# Designing a minibinder against a metallo-beta-lactamase domain protein

The target was a metallo-beta-lactamase domain-containing protein from the Microgenomates group.

Target sequence: MKIISLVVGQLQTNCFLAVDQETDEALIIDSGDDAELIIQKIQDERIKPVGIVATHGHFDHCLAVLELRLAFSIPFYLHQNDLALLKRMSSSARHFLGIEVGPAPKVDRFIKAGDNLSFGKESFEVIETFGHTPGSISLYSQPNKVIFVGDTIFADGGVGRTDFSYSNEADLNKSIKKLLKLPAETLVYTGHGEETTIGEWDGKK

Starting binder: MSAVKKEAESLLDRLQDAKDEEVEDLKKAVIKFFRENGMEEEAEEIEKELEDISDPKKIKIVLARELQKVVRQ

Computed backbone of the complex, before any changes:
């Protein structure tokens, strides 16, 4: 598996292209903004995207989804517990950044714990890591020893915010306990900032 | 949001649901939207970019890109 990262939008969200190197098929993870930049990178690398997934329904992880769905005719995946957040994408962008944005993308398939998202010969297992949002998920590949955690944990030992009305600190703590059961060498890709490992994060908390 | 931005948002939403056979009518509606709202240069650039393009996917992404610029102003 090859992982390409792009920093997108005003909140500097990590957008990931997870690529099966045998087929060039890919998942787009957290296409938060800057659709033209993402499209250009996909074209330059000759990547074949087969799906788009958001780790959670915050606007800064979803603003490019509509354009990418149209450009590649590929499905968008989200946990159903974040559908309400996604539907508020345009009002959230206005509230937090003072910008107007296009309508929320259509969700083609709801995903849940135990589902697998396949691209070529690679796949991610969906893990529910609720707390930051009601429908936050992580994408785990045991063979590749990588996990995409969205805004659940960050490289500095920090955790996702839980001060929103829809957030839940107890759920976040349960989700972190799930992540800490993974092998310590598991590489952690975060929604913002640097990558880490489970072991390194556990040492900094 | 302005009435112009709301119309651009509505056209973007229609693009998400559009079948391939509907895309030519949407192209006309989008170009008309730009012209009727004083964005003649943008309408001309869209027409020029799409002059020899019949692929519905390529048409949709050009239209979505230009409508997103209006919403995002």
């Amino acid at each position: 598996m090859k992982i390409i990262s792009l920093v997108v939008g005003q909140l500097q969200t990590n957008c990931f292209l997870a690529v099966d190197q045998e087929t060039d098929e890919a998942l787009i993870i957290d296409s938060g903004d800057d659709a033209e930049l993402i499209i250009q990178k996909i074209q330059d690398e000759r990547i074949k995207p087969v799906g788009i997934v958001a780790t959670h329904g915050h606007f800064d992880h979803c603003l490019a989804v509509l354009e990418l769905r149209l450009a590649f005719s590929i499905p968008f995946y989200l946990h159903q517990n974040d559908l309400a957040l996604l539907k508020r994408m345009s009002s959230s962008a206005r509230h937090f950044l003072g910008i107007e944005v296009g309508p929320a993308p259509k969700v083609d398939r709801f995903i849940k714990a135990g589902d697998n998202l396949s691209f070529g010969k690679e796949s991610f297992e969906v893990i529910e890591t609720f707390g930051h949002t009601p429908g936050s998920i992580s994408l785990y590949s045991q063979p590749n020893k990588v996990i995409f955690v969205g805004d659940t944990i960050f490289a500095d030992g920090g955790v996702g915010r839980t001060d929103f009305s829809y957030s839940n600190e107890a759920d976040l703590n349960k989700s972190i306990k799930k992540l800490l059961k993974l092998p310590a060498e598991t590489l952690v890709y975060t929604g913002h900032g640097e990558e880490t490992t489970i072991g390194e994060w556990d040492g900094k908390k | 949001m302005s009435a112009v931005k709301k119309e651009a948002e509505s056209l973007l939403d229609r693009l998400q649901d559009a079948k391939d056979e509907e895309v030519e009518d949407l192209k006309k509606a989008v170009i008309k939207f730009f012209r009727e709202n004083g964005m003649e240069e943008e309408a001309e650039e869209i027409e020029k970019e799409l002059e020899d393009i019949s692929d519905p996917k390529k048409i949709k992404i050009v239209l979505a890109r230009e409508l997103q610029k209006v919403v995002r102003q």

All structures and binding effects described here were predicted by computation, not measured.

## 1. Q16R

Q16R, in helix 1 of the starting template, made the modelled interaction much weaker. Gln16 had packed against target Leu66, Pro105 and Lys106, hydrogen-bonding to Arg69 and the backbone of Ala104 and Lys106. No reliable complex emerged with arginine, which was probably too long and too positive for this site.

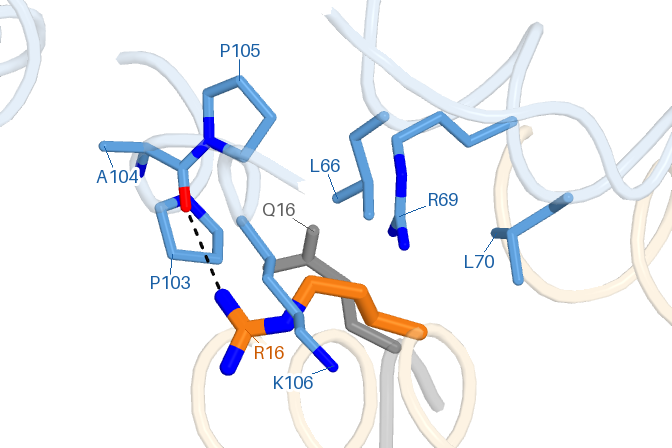
Q16R (old side chain gray, new orange) with target residues in blue, including Leu66, Arg69 and Lys106. Each close-up shows one of several predicted models, with close polar atoms joined by dashes; the text goes by what most predictions agree on, which may be fewer bonds.

## 2. D13I, I61V, R65N

Predicted affinity fell with D13I in helix 1 plus I61V and R65N in helix 4. Ile13 packed against target Pro103, but salt bridges to target Lys106 and Glu36 disappeared. Val61 touched target Leu70 and Ala71 without reaching Ile39 and Glu67 as isoleucine had. Any of these changes could have contributed.

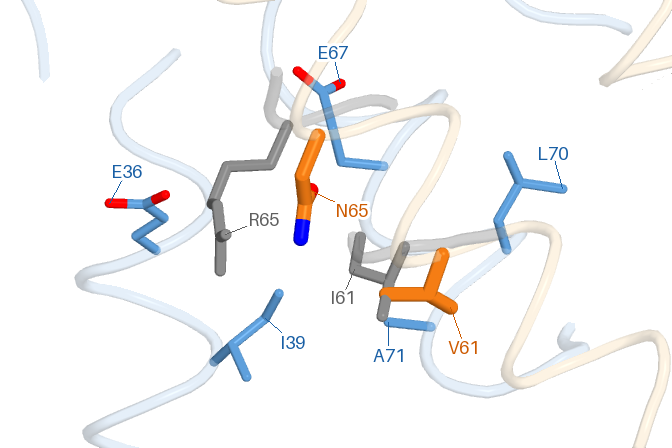
I61V and R65N with target Glu36, Ile39, Glu67, Leu70 and Ala71.

## 3. Q68M, V71A

The helix 4 replacements Q68M and V71A brought a predicted loss. Gln68 had hydrogen-bonded to target Glu67 and the Gly102 backbone, whereas methionine offered only packing. Ala71 grazed target Glu100 and Val101, where valine had rested. Binder Asp13 and Arg65 also lost their salt bridges.

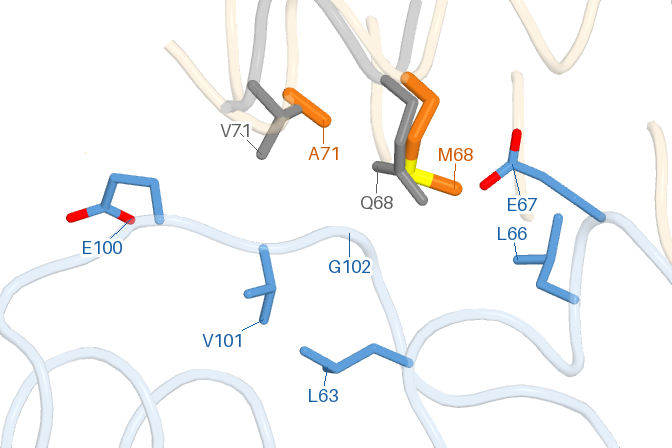
Q68M and V71A with target Glu67, Glu100, Val101 and Gly102.

## 4. L12V, D17G, R72L

With L12V and D17G in helix 1 and R72L in helix 4, predicted affinity fell sharply. In the template, Leu12 lay against target Pro103, Asp17 paired with target Lys106, and Arg72 paired with target Asp33 while touching Val101. The variant could not be placed confidently, and no single cause could be identified.

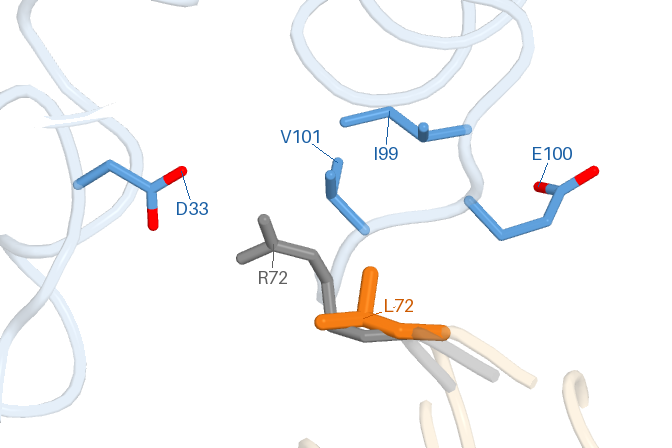
R72L, overlaid on the template's pose, with target Asp33 and Val101.

## 5. Q68D

The Q68D design was predicted to bind more weakly. Glutamine's hydrogen bonds gave way to a negative charge beside target Glu67, suggesting both repulsion and the cost of removing a donor. Binder Asp13 also lost its salt bridge.

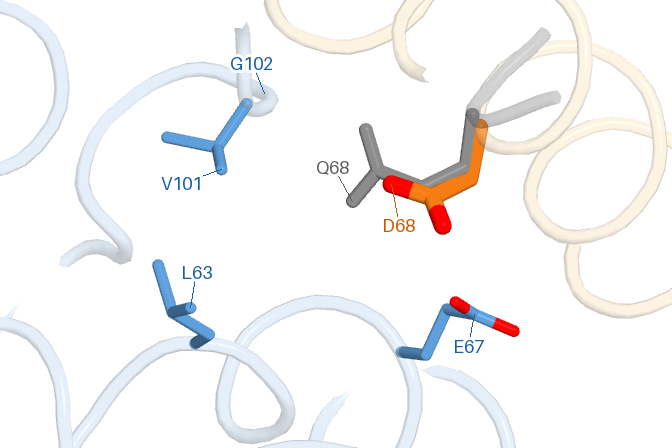
Q68D with target Glu67 and Gly102.

## 6. M1E

M1E, in the binder's N-terminal loop, weakened the modelled interaction. Met1 had leaned on target Glu100, but glutamate found no stable partner, perhaps because the like charges repelled. Binder Val71 also lost contact with that target residue, and binder Asp13 lost its salt bridge.

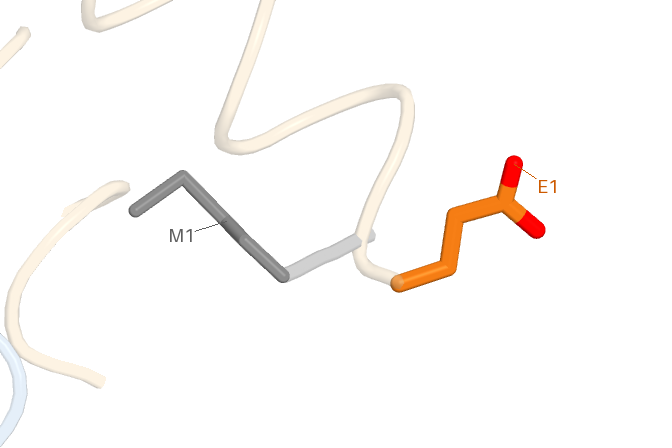
M1E, with the template overlaid on the new pose and no target residue close enough to draw.

## 7. D17G

D17G alone left predicted affinity about the same, and the template was retained. The salt bridges from binder Asp17 and Asp13 to target Lys106 vanished, as did that from binder Arg65 to target Glu36. They apparently added little, so the loss in design 4 more likely involved L12V or R72L.

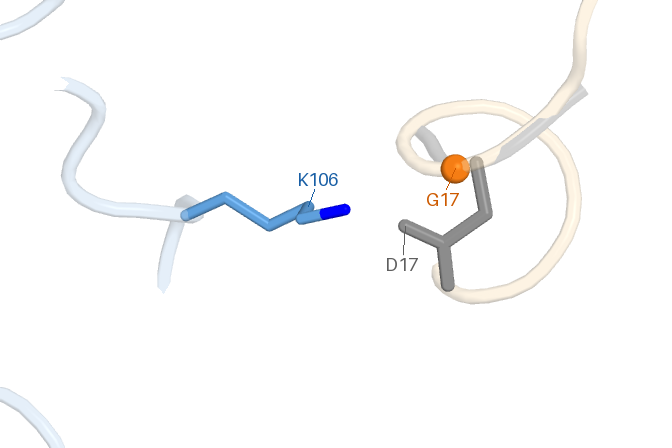
D17G with target Lys106.

## 8. L12H

A large predicted loss followed L12H. Leucine had covered target Pro103, whereas histidine yielded no dependable binding arrangement. A rigid, polar ring was probably a poor partner for that nonpolar surface.

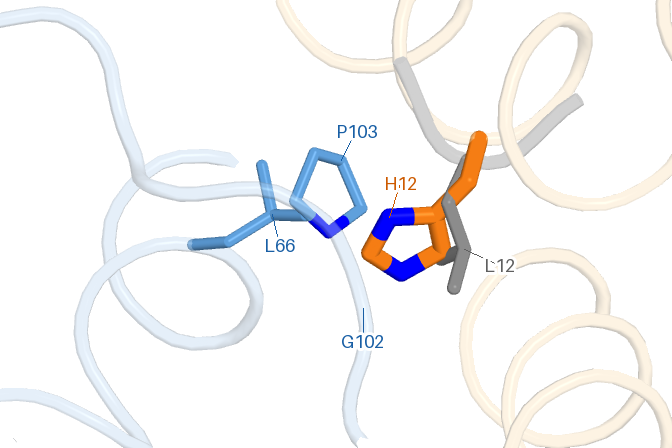
L12H with target Leu66, Gly102 and Pro103.

## 9. Q16R, Q68N, V71S

Combining Q16R, Q68N and V71S made the modelled interaction far weaker. These replacements altered the hydrogen-bonding glutamines and the valine against target Glu100 and Val101, leaving no credible complex. Q16R alone had already caused a large loss, so little could be learned about the other two.

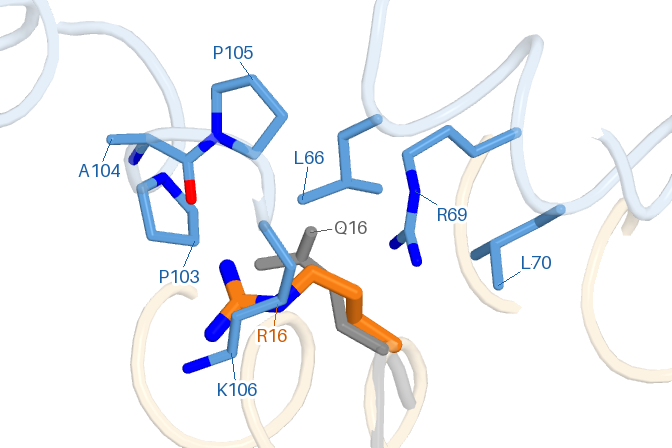
Q16R, overlaid on the template's pose, with target Leu66, Arg69 and Lys106.

## 10. D52G, K57S

Predicted affinity rose with D52G in a loop and K57S in helix 4, and this design became the template. Lys57 had only brushed target Leu70 and Ser73, while the shorter serine hydrogen-bonded to Ser73. Binder position 52 had no lasting contact before or after, though glycine might have eased the loop's geometry. Either replacement could have helped. The gain came despite binder Asp13 and Gln16 losing their salt bridge and packing, respectively, with target Lys106.

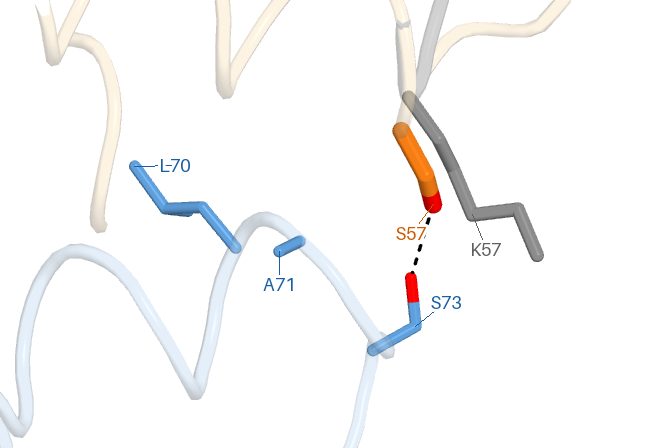
K57S with target Leu70, Ala71 and Ser73.

## 11. K27R

K27R, in helix 2, left the modelled interaction essentially unchanged and was not kept. Neither side chain engaged the target consistently, and the charge was preserved.

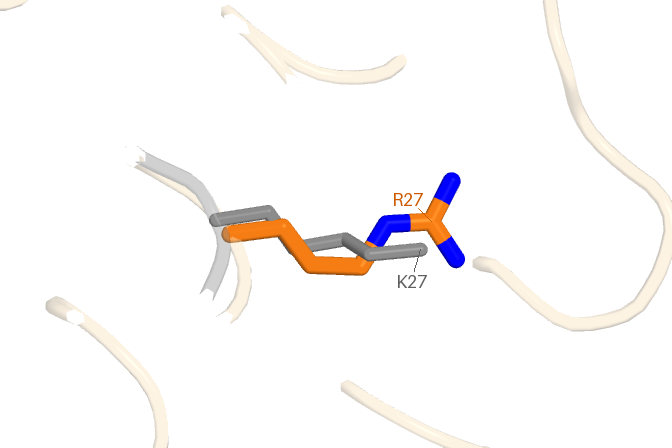
K27R, with no target residue close enough to draw.

## 12. M1I, A64G, R72L

The design carrying M1I, A64G and R72L was predicted to bind far more weakly. Its placement was unreliable. Binder Met1 and Ala64 had made only glancing contacts, whereas Arg72 had paired with target Asp33. R72L had now accompanied two large losses but had not been isolated, and Gly64 could also have destabilized helix 4.

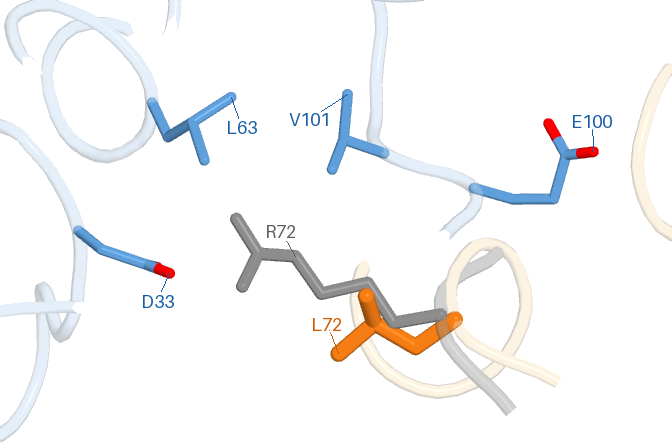
R72L, overlaid on the template's pose, with target Asp33, Leu63 and Val101.

## 13. Q16F

Predicted affinity dropped steeply with Q16F, and no convincing complex formed. The phenyl ring could not reproduce glutamine's hydrogen bonds to target Arg69 and the nearby backbone. Together with Q16R, this suggested a site selective for both size and hydrogen-bonding pattern.

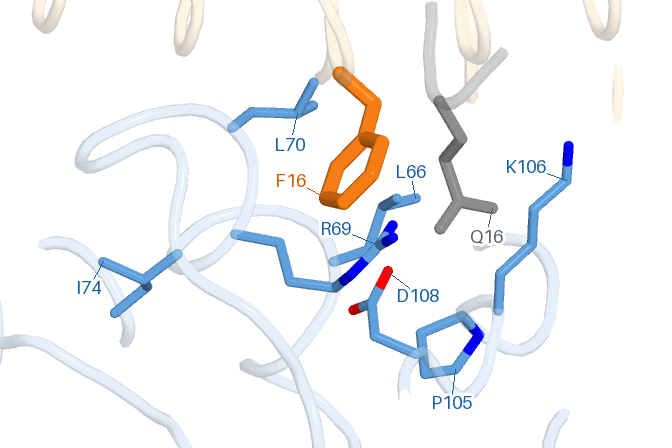
Q16F with target Leu66, Arg69, Pro105 and Lys106.

## 14. E9K, L12M, Q68N

E9K, L12M and Q68N together produced a predicted gain and entered the template. In helix 1, Glu9 had simply packed against target Pro103. Lys9 also touched target Gly102 and hydrogen-bonded to Ser90 and the Val101 backbone, despite the nearby positive charge of Arg94. Met12 extended leucine's packing to target Gly102, and binder Lys5 settled against target Glu100.

Asn68 kept the hydrogen bond to target Glu67 but lost the one to Gly102. Fuller contact along the target loop plausibly outweighed this, though no replacement could be credited individually.

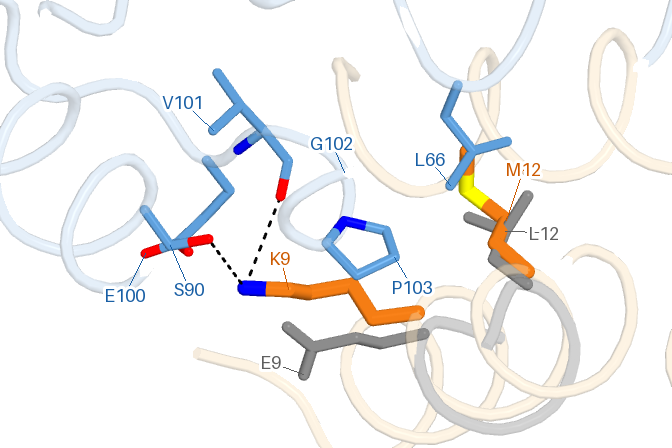
E9K and L12M with target Ser90, Val101, Gly102 and Pro103.

## 15. K60M, N68L, K69I

The modelled interaction got weaker with K60M, N68L and K69I in helix 4. Met60 preserved lysine's packing against target Leu70, and Ile69 gave up only a faint contact with target Glu36. Leu68 still touched target Glu67 but could not hydrogen-bond to it, a plausible cause given designs 3 and 5. Binder Lys5 and Arg72 also lost packing.

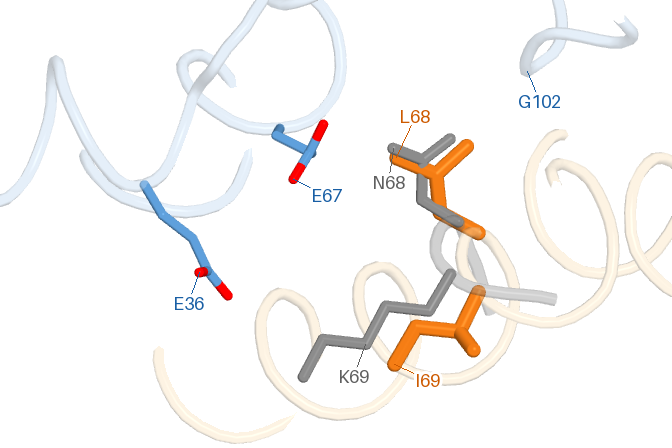
N68L and K69I with target Glu36, Glu67 and Gly102.

## 16. I61Y

With I61Y, the binder was predicted to bind more tightly, and the replacement was kept. Tyrosine met the same target residues as isoleucine (Ile39, Glu67 and Ala71), while binder Asn68 lost its packing against target Glu67. These contacts did not explain the gain, although the larger ring may have filled the patch better.

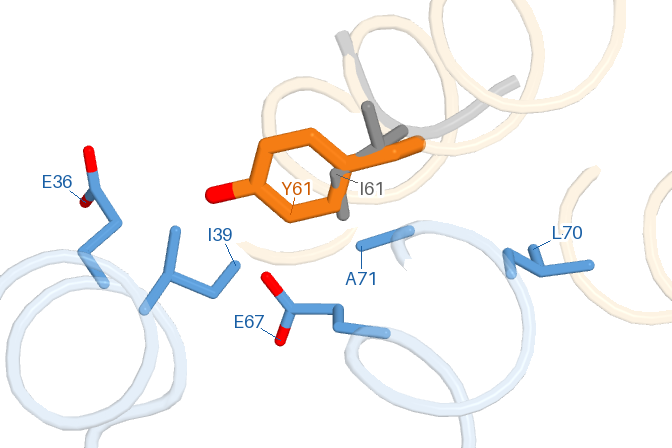
I61Y with target Ile39, Glu67 and Ala71.

## What the predictions favored

Design 16 was the best overall. Carrying E9K, L12M, D52G, K57S, I61Y and Q68N, it had a confidently modelled interface and was predicted to bind far more tightly than the starting binder.

Final binder: MSAVKKEAKSLMDRLQDAKDEEVEDLKKAVIKFFRENGMEEEAEEIEKELEGISDPSKIKYVLARELNKVVRQ

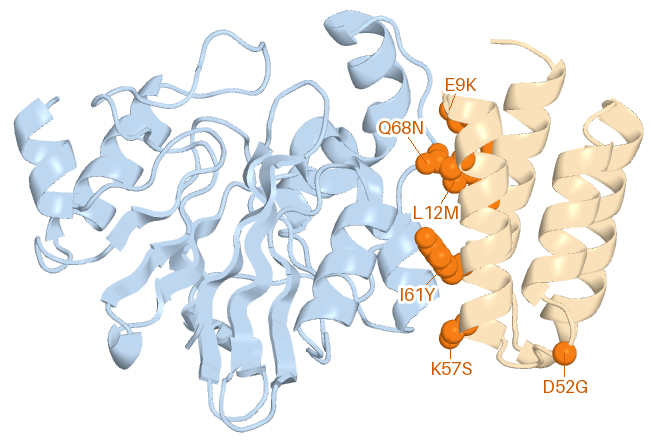
The final complex, with the target pale blue, the binder pale orange and the changed side chains as orange spheres.

In binder helix 1, the predictions favored glutamine at 16, bonded to the backbone of target Ala104 and Lys106, and nonpolar leucine or methionine at 12, against target Pro103. In helix 4, they favored tyrosine at 61 and a neutral amide at 68, bonded to target Glu67.

Support for binder Lys9, Gly52, Ser57, Val71 and Arg72 came only from combined replacements. Arg72 kept its salt bridge to target Asp33 in the final model, whereas Ser57's hydrogen bond was no longer evident. Salt bridges to target Lys106 and Glu36 appeared dispensable.

The predictions argued against arginine or phenylalanine at binder position 16, histidine at 12, and acidic side chains at 1 or 68. More tentatively, they disfavored nonpolar side chains at 68 and 72, where the target offered acidic partners.